# Fitting a nanobody to a DNA primase/polymerase domain

How does a binder grip a surface where oily side chains lie beside charged ones? This site on a DNA primase/polymerase bifunctional N-terminal domain-containing protein mixes aromatic rings with arginines and acidic groups, so a partner must cover nonpolar surface while satisfying nearby charges.

Target: MRSRTAWVRCDGKRPITLAGAPASSTDPGTWSGWSQVRRATAGDGFGTMLGDGLGCWDLDHFDDQGARAFIDRIDEPIIFAERSVSGHGFHIFVRTDEAPGRRTGNIEFYSRHRFIRVTGDQFV

Starting nanobody: QVQLQESGGGLVQAGGSLRLSCAVSGSSVLLLNMDWYRQAPGKQRELVASLSFNGGTNYADSVKGRFTITRDNAKNTVYLQMNSLKPEDTAVYYCHANDILAPFQGEDGNYWGQGTQVTVSS

Modelled complex:
Amino acid sequence: MRSRTAWVRCDGKRPITLAGAPASSTDPGTWSGWSQVRRATAGDGFGTMLGDGLGCWDLDHFDDQGARAFIDRIDEPIIFAERSVSGHGFHIFVRTDEAPGRRTGNIEFYSRHRFIRVTGDQFV
Amino acid sequence: QVQLQESGGGLVQAGGSLRLSCAVSGSSVLLLNMDWYRQAPGKQRELVASLSFNGGTNYADSVKGRFTITRDNAKNTVYLQMNSLKPEDTAVYYCHANDILAPFQGEDGNYWGQGTQVTVSS
Repeated sequence: MRSRTAWVRCDGKRPITLAGAPASSTDPGTWSGWSQVRRATAGDGFGTMLGDGLGCWDLDHFDDQGARAFIDRIDEPIIFAERSVSGHGFHIFVRTDEAPGRRTGNIEFYSRHRFIRVTGDQFV
Repeated sequence: QVQLQESGGGLVQAGGSLRLSCAVSGSSVLLLNMDWYRQAPGKQRELVASLSFNGGTNYADSVKGRFTITRDNAKNTVYLQMNSLKPEDTAVYYCHANDILAPFQGEDGNYWGQGTQVTVSS
């Protein structure tokens, strides 16, 4: 994940450029590398844009046991799993082909054209 | 393939208690919304209690305060504790599961047990 040029700053769940202007999940011209994003100070956080083989399961209102059971059942190769900023959810980053987003209940799956705020609070 | 097996039914006197069990195989209960339904003779099947995968519960008005749905994750089993039983609670009780990941796998994800008889004598 760190080697990608799909990183942005954010303000809450709103993606922004290093300079604080709006960033777009469909305009790579608004994205930056990891080294630039971690040194920058715009907004209150950072995240990544999905696509080009990177997808994410976004779980809401799961506890640790539920998230573990979920991870054990999905088929995609897992890159990284983390707790979301709220502490009530999880992001499971996976290798997957691009497809339209899907949402059912407490589960969302995206593989393109989507900003995900990254916490770095790794879930093992 | 998810399979559900109910047990614990039987004959009990009014005012008594029973505990029904629903043993789950083929999936973790941590990924299932679980329900108990019942069907009395000549009546339609009705929802009695529900337990969402993340712990939320709901009860039919006719059983609130008397029935409790719980889950034992280690045994992969759901229970219905039935207290202060009344003759009108007499029915076949069915366990139902809805798999929350099934829609992402192209499946409907709804599974039923075969039922267990509860008979409450006056």

All structures and binding outcomes here are computed, with no affinity measurements behind them. Numbering runs sequentially along each chain, without an antibody scheme. Each step mutates the incumbent, the best design so far, and is compared with it.

## Step 1: F104Y

Problem: The binder's Phe104, in CDR3, rests against the target's Trp57, Arg102, Thr104, Ile107 and Phe109. What does adding a hydroxyl do?

Solution: Predicted binding is about the same, so the incumbent stays. Tyr104 hydrogen-bonds to the backbone of target Thr104 and Ile107 but loses Phe109, while binder Pro103 loses its packing on Thr104. Gains and losses may cancel.

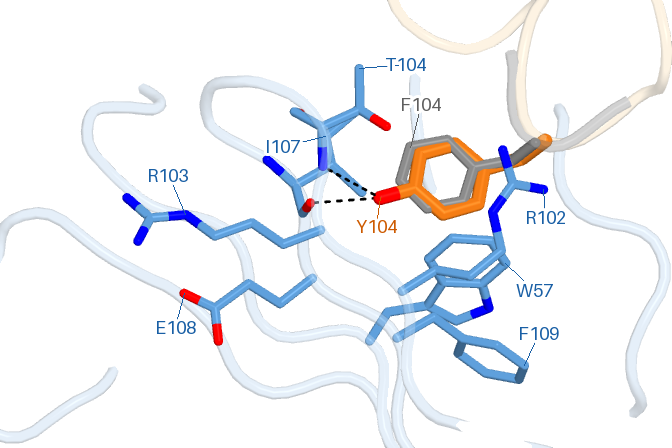
F104Y beside target Trp57, Thr104, Ile107 and Phe109, with the old side chain gray, the new one orange and target residues blue. These views use one predicted model apiece and draw its polar contacts as dashes; the text follows the consensus of the predictions, so the two can differ.

## Step 2: I100F

Problem: Ile100 in the binder's CDR3 nestles against target Phe62 and Ile107. How does an aromatic ring fare there?

Solution: The variant is predicted to bind far worse and is dropped. It has no reliable modelled placement, but a plausible explanation is that the ring overfills a space suited to isoleucine.

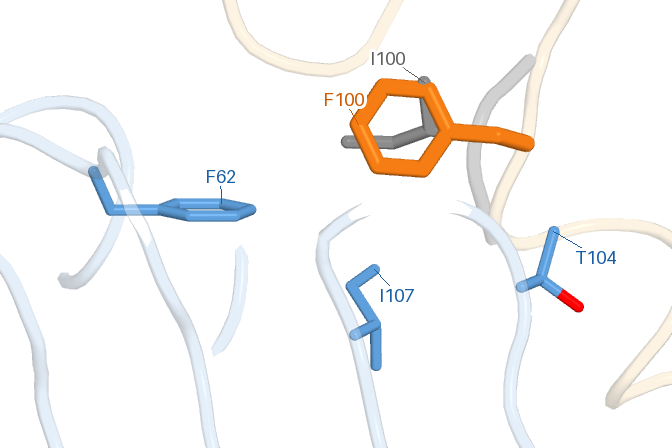
I100F with target Phe62, Thr104 and Ile107.

## Step 3: L30R, L101I, F104R

Problem: Binder Leu30 in CDR1 touches target Gln65 and Ala69, Leu101 in CDR3 touches Trp57, Phe70 and Arg73, and Phe104 lies by Trp57 and Arg102. What follows from two arginines and a shifted branch?

Solution: This is a far poorer predicted binder, and it is discarded. Its position on the target is uncertain. Positive charge on nonpolar surface near target arginines may be costly, though no single mutation can be blamed.

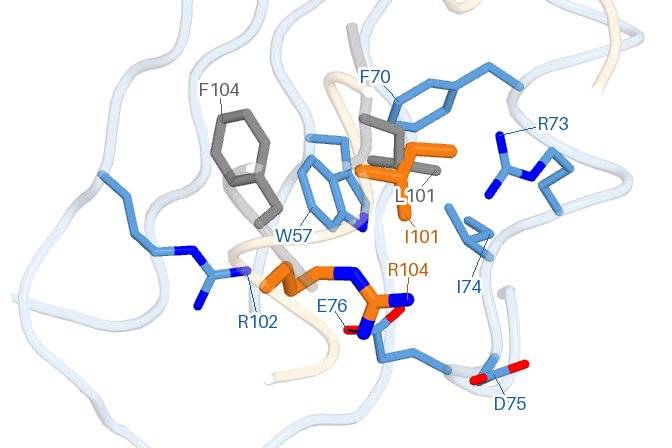
F104R and L101I with target Trp57, Phe70, Arg73 and Arg102.

## Step 4: S27A

Problem: The binder's Ser27, in CDR1, only grazes target Arg73. Does its hydroxyl matter?

Solution: Predicted binding hardly moves, and serine stays. Ala27 makes no lasting contact, suggesting that the serine contributes little.

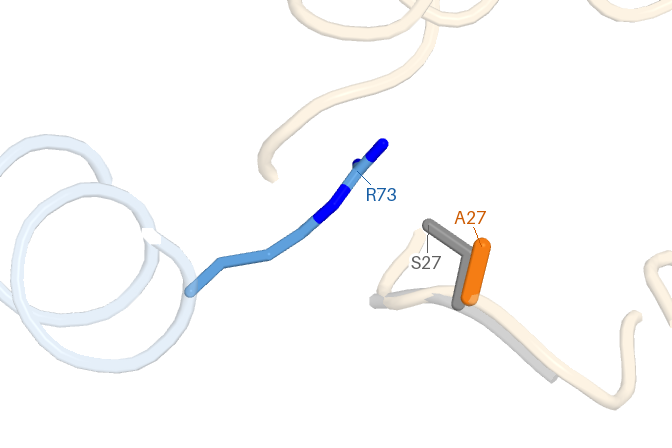
S27A with target Arg73.

## Step 5: L30Y, A102P, F104V

Problem: Binder Leu30 meets target Gln65 and Ala69, Ala102 in CDR3 brushes Arg73, and Phe104 covers the patch around Trp57 and Ile107. What happens when all three change shape?

Solution: The combination is predicted to bind far worse and is set aside. No dependable complex emerges. Tyrosine may crowd the target helix, proline may distort the loop, or valine may fall short of the patch.

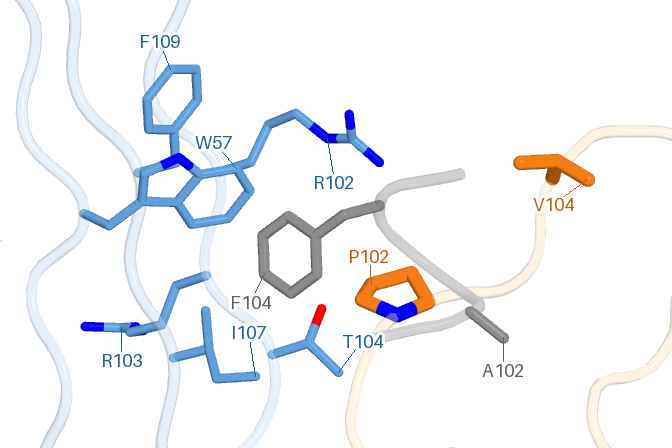
F104V and A102P, laid onto the incumbent's pose, with target Trp57, Arg102, Ile107 and Phe109.

## Step 6: F104M

Problem: Binder Phe104 presents a rigid ring to target Trp57, Arg102, Thr104, Ile107 and Phe109. How does a flexible thioether compare?

Solution: The variant is a better predicted binder and becomes the incumbent. Met104 exchanges Phe109 for target Arg103, keeps the other contacts and adds a backbone hydrogen bond with Arg102. Its pliable chain probably lets the loop settle against the target strand.

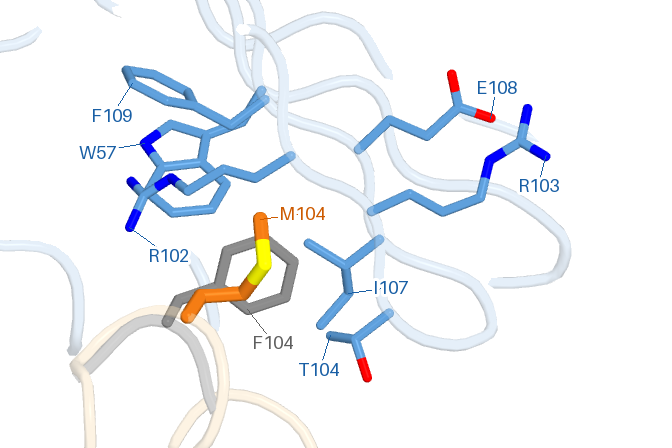
F104M with target Trp57, Arg102, Arg103, Thr104 and Ile107.

## Step 7: S27N

Problem: Binder Ser27 sits at the fringe of target Arg73. What does a longer polar side chain do?

Solution: The two designs are about level in predicted binding, so serine remains. Asn27 also just skims Arg73, and its amide apparently adds nothing useful.

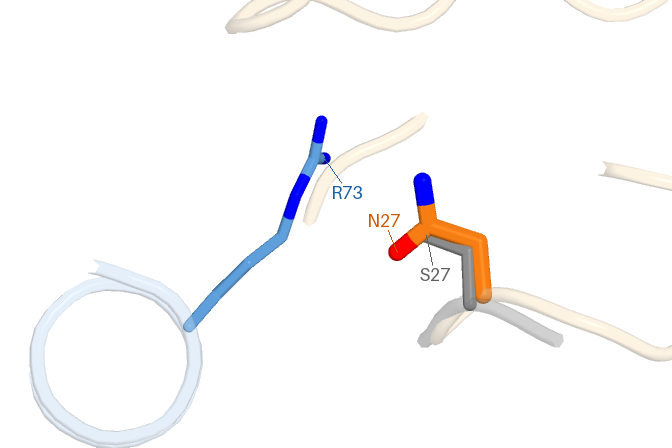
S27N with target Arg73.

## Step 8: G106Y

Problem: Gly106 in the binder's CDR3 has no stable contact with the target. What comes of giving it a large ring?

Solution: The design is predicted to bind better, and Tyr106 is carried forward. It lies against target Arg102. Aromatic rings pair well with arginine's flat, charged end, which may explain the gain.

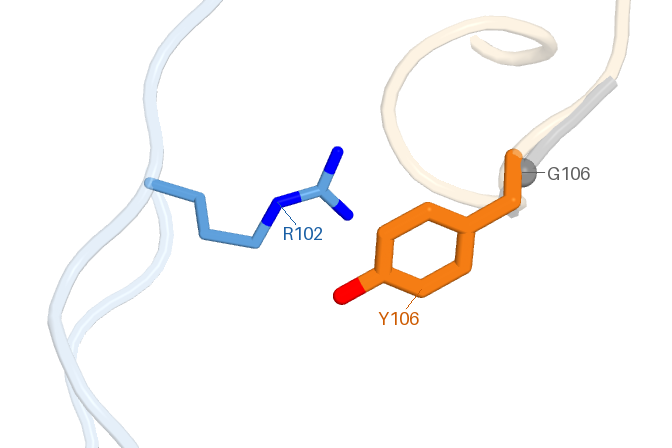
G106Y with target Arg102.

## Step 9: L31V, F53Q, N54S

Problem: Binder Leu31 in CDR1 contacts target Ala69, Phe70 and Arg73. In CDR2, Phe53 meets target Phe62 and Asn106, and Asn54 hydrogen-bonds to the His61 backbone. How do smaller replacements fare?

Solution: A far poorer predicted binder results, and none of the mutations is kept. The model finds no trustworthy arrangement. Lost packing and a shorter hydrogen-bond donor could both contribute, but their effects cannot be separated.

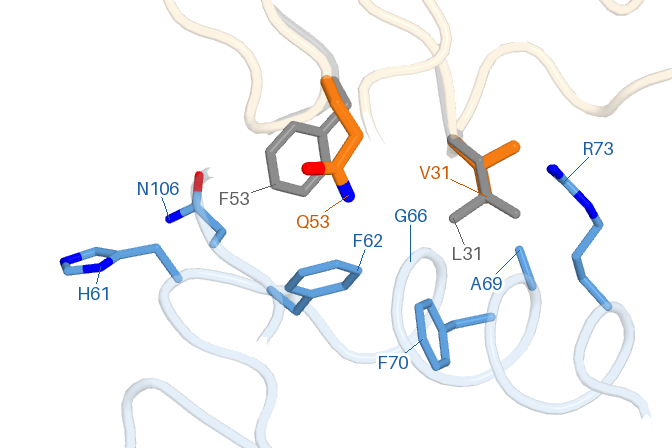
L31V and F53Q, laid onto the incumbent's pose, with target Phe62, Ala69, Phe70 and Asn106.

## Step 10: D99M

Problem: Asp99 in the binder's CDR3 forms a salt bridge with target Arg73. What if it becomes neutral and oily?

Solution: The variant is predicted to bind far worse, so aspartate stays. The complex cannot be placed with confidence. Methionine offers Arg73 no countercharge, the likely cause.

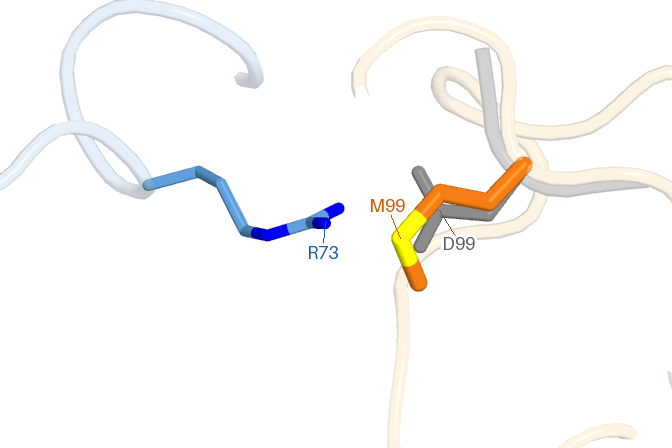
D99M, laid onto the incumbent's pose, with target Arg73.

## Step 11: L32F

Problem: Leu32 in the binder's CDR1 makes no consistent target contact. Does a bulkier side chain change things?

Solution: Predicted binding is essentially unchanged, and the incumbent stands. Phe32 only brushes target Arg73. Binder Gln105 gains a hydrogen bond to that residue's backbone while Pro103 loses its packing on target Thr104, perhaps an even trade.

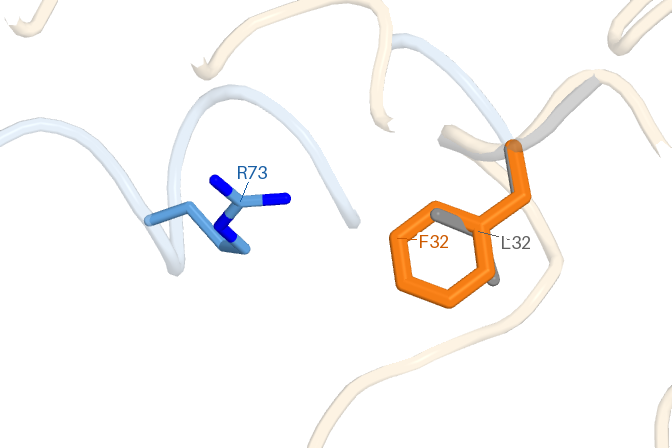
L32F with target Arg73.

## Step 12: S27T, N98K, Q105R

Problem: Binder Ser27 grazes target Arg73, while in CDR3 Asn98 has no regular contact and Gln105 hydrogen-bonds to Arg73. What do a methyl group and two positive charges bring?

Solution: Together they make a better predicted binder, the new incumbent. Thr27 hydrogen-bonds to Arg73, and Met104 now reaches target Glu108. Lys98 stays out of steady contact, while Arg105 gives up glutamine's bond and lightly touches target Trp57 and the stretch from Arg73 to Glu76. Threonine's bond or attraction toward target Asp75 and Glu76 may help, but the credit belongs to the set.

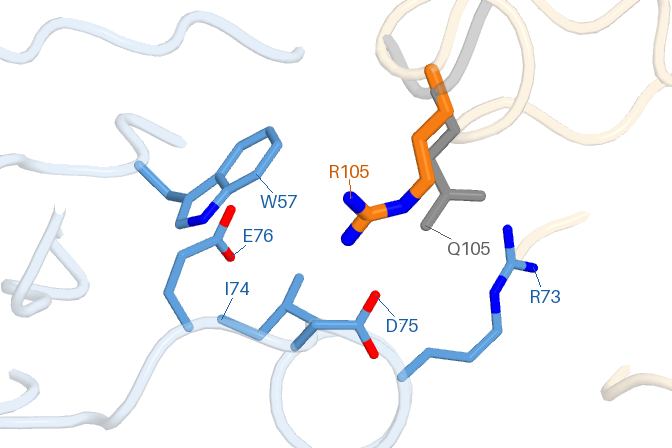
Q105R with target Trp57, Arg73, Ile74, Asp75 and Glu76.

## Step 13: P103K

Problem: Pro103 in the binder's CDR3 leans on target Thr104 and makes a backbone hydrogen bond with Arg102. What does lysine do here?

Solution: It is predicted to bind worse, and proline is retained. Lys103 keeps both interactions, though Met104 loses target Glu108. The contacts explain little, but proline's stiffness may help hold the loop in shape.

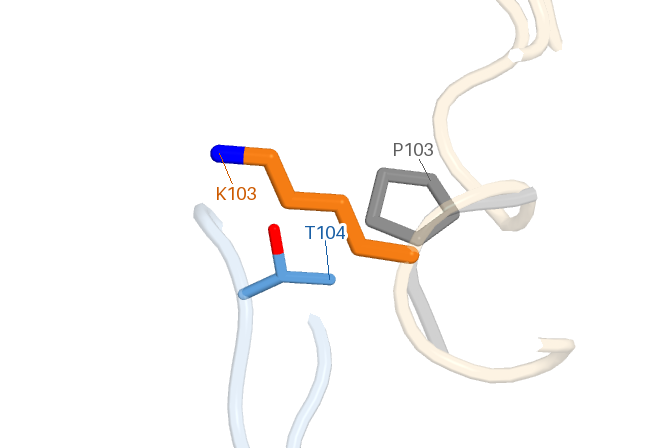
P103K with target Thr104.

## Step 14: M104F

Problem: In the incumbent, Met104 touches target Trp57, Arg102 through Thr104, and Ile107 through Phe109. How does the original ring fare in this altered loop?

Solution: The reversion is a poorer predicted binder, so methionine stays. Phe104 misses Glu108, and binder Arg105 hydrogen-bonds to the backbone of target Arg73, with their positive charges close together. As in step 6, flexibility seems to suit this patch.

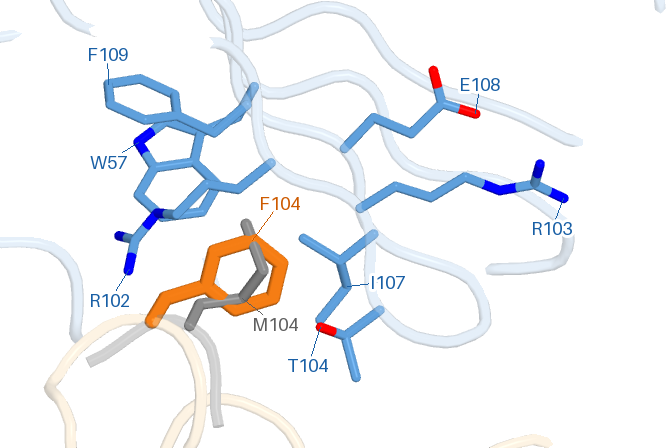
M104F with target Trp57, Arg102, Ile107, Glu108 and Phe109.

## Step 15: L30F

Problem: Binder Leu30 lies on the target helix at Gln65 and Ala69. What does a larger hydrophobic group do?

Solution: The variant is predicted to bind worse and is not kept. Phe30 touches the same residues, while binder Arg105 again bonds to the backbone of target Arg73 and nears its charge. The ring may nudge the binder without gaining new partners.

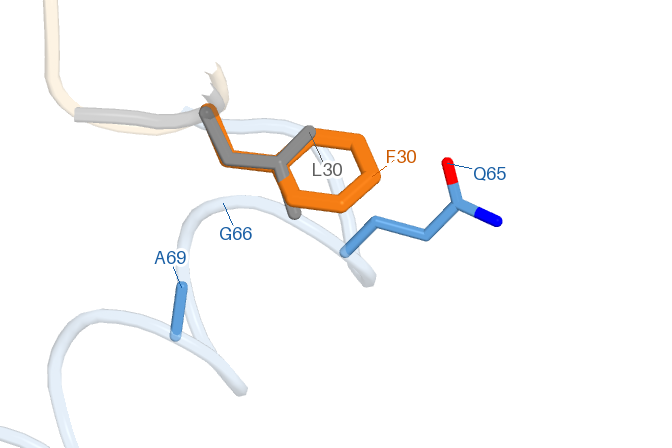
L30F with target Gln65, Gly66 and Ala69.

## Step 16: L31Y

Problem: Binder Leu31 sits among target Ala69, Phe70 and Arg73. How does tyrosine compare?

Solution: Tyrosine gives a far poorer predicted binder, and leucine remains. With no credible placement to inspect, crowding against the helix is only a reasonable guess.

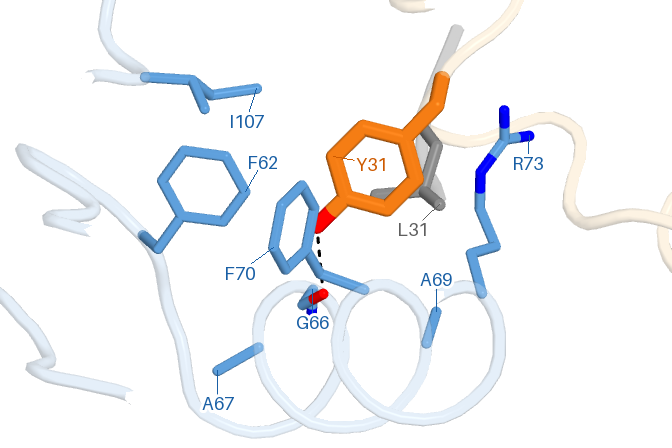
L31Y with target Phe62, Ala69, Phe70 and Arg73.

## Step 17: D99W

Problem: Binder Asp99 pairs with the charge of target Arg73. What happens with tryptophan, whose ring can stack on arginine?

Solution: This design is predicted to bind far worse and is rejected. Trp99 finds no steady contact, and binder Thr27 and Leu101 both lose Arg73, although Arg105 bonds to its backbone. The salt bridge may hold Arg73 in place for those neighbours.

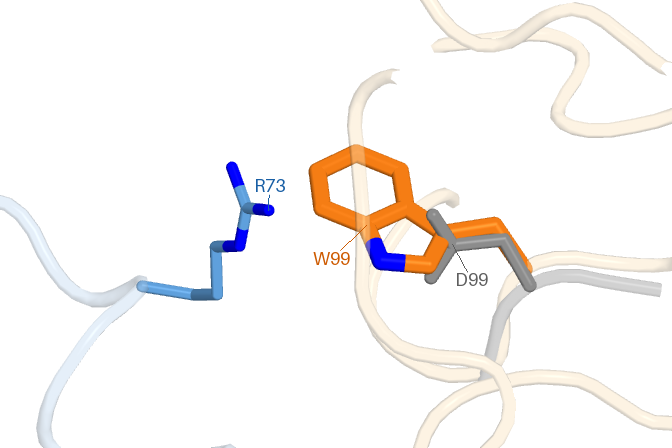
D99W with target Arg73.

## Step 18: D99Q, M104I, Y106F

Problem: Binder Asp99 pairs with target Arg73, Met104 spans the patch around Trp57 and Ile107, and Tyr106 now hydrogen-bonds to Arg102 as well as resting on it. What follows from removing a charge, adding a branch and deleting a hydroxyl?

Solution: The result is a far poorer predicted binder, leaving the incumbent in place. Its binding geometry is unresolved. Losing the salt bridge could suffice, given steps 10 and 17, but the other mutations may contribute.

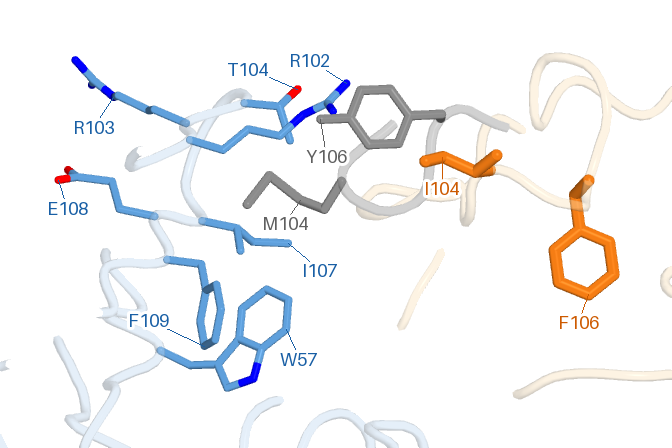
M104I and Y106F, laid onto the incumbent's pose, with target Trp57, Arg102, Thr104 and Ile107.

## What this target wants

The best design comes from step 12 and carries S27T, N98K, F104M, Q105R and G106Y. It is predicted to bind far better than the starting nanobody, with a confidently modelled interface.

Final nanobody: QVQLQESGGGLVQAGGSLRLSCAVSGTSVLLLNMDWYRQAPGKQRELVASLSFNGGTNYADSVKGRFTITRDNAKNTVYLQMNSLKPEDTAVYYCHAKDILAPMRYEDGNYWGQGTQVTVSS

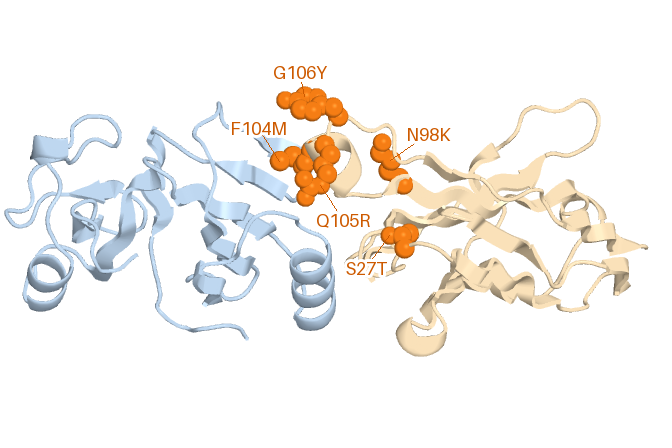
The whole final complex, with the target pale blue, the binder pale orange and side chains that differ from the start as orange spheres.

The predictions favor an acidic side chain at binder position 99, facing target Arg73, surrounded by aliphatic packing. Leu30 and Leu31 cover the target helix, Ile100 meets Phe62 and Ile107, and Leu101 meets Trp57 and Phe70. Along the target strand from Arg102 to Thr104, they favor rigid Pro103, flexible Met104 and aromatic Tyr106 in the binder.

Binder Phe53, Asn54 and framework Asn73, which hydrogen-bonds to target Gln65, complete the modelled interface but are never tested alone. Thr27, Lys98 and Arg105 are supported only as a group.

The predictions argue against removing the charge at binder position 99, placing aromatic rings at 30, 31 or 100, or trading Pro103 for lysine. Added bulk is favored at 106, where it creates a new contact, and disfavored where leucine or isoleucine already appears to fit.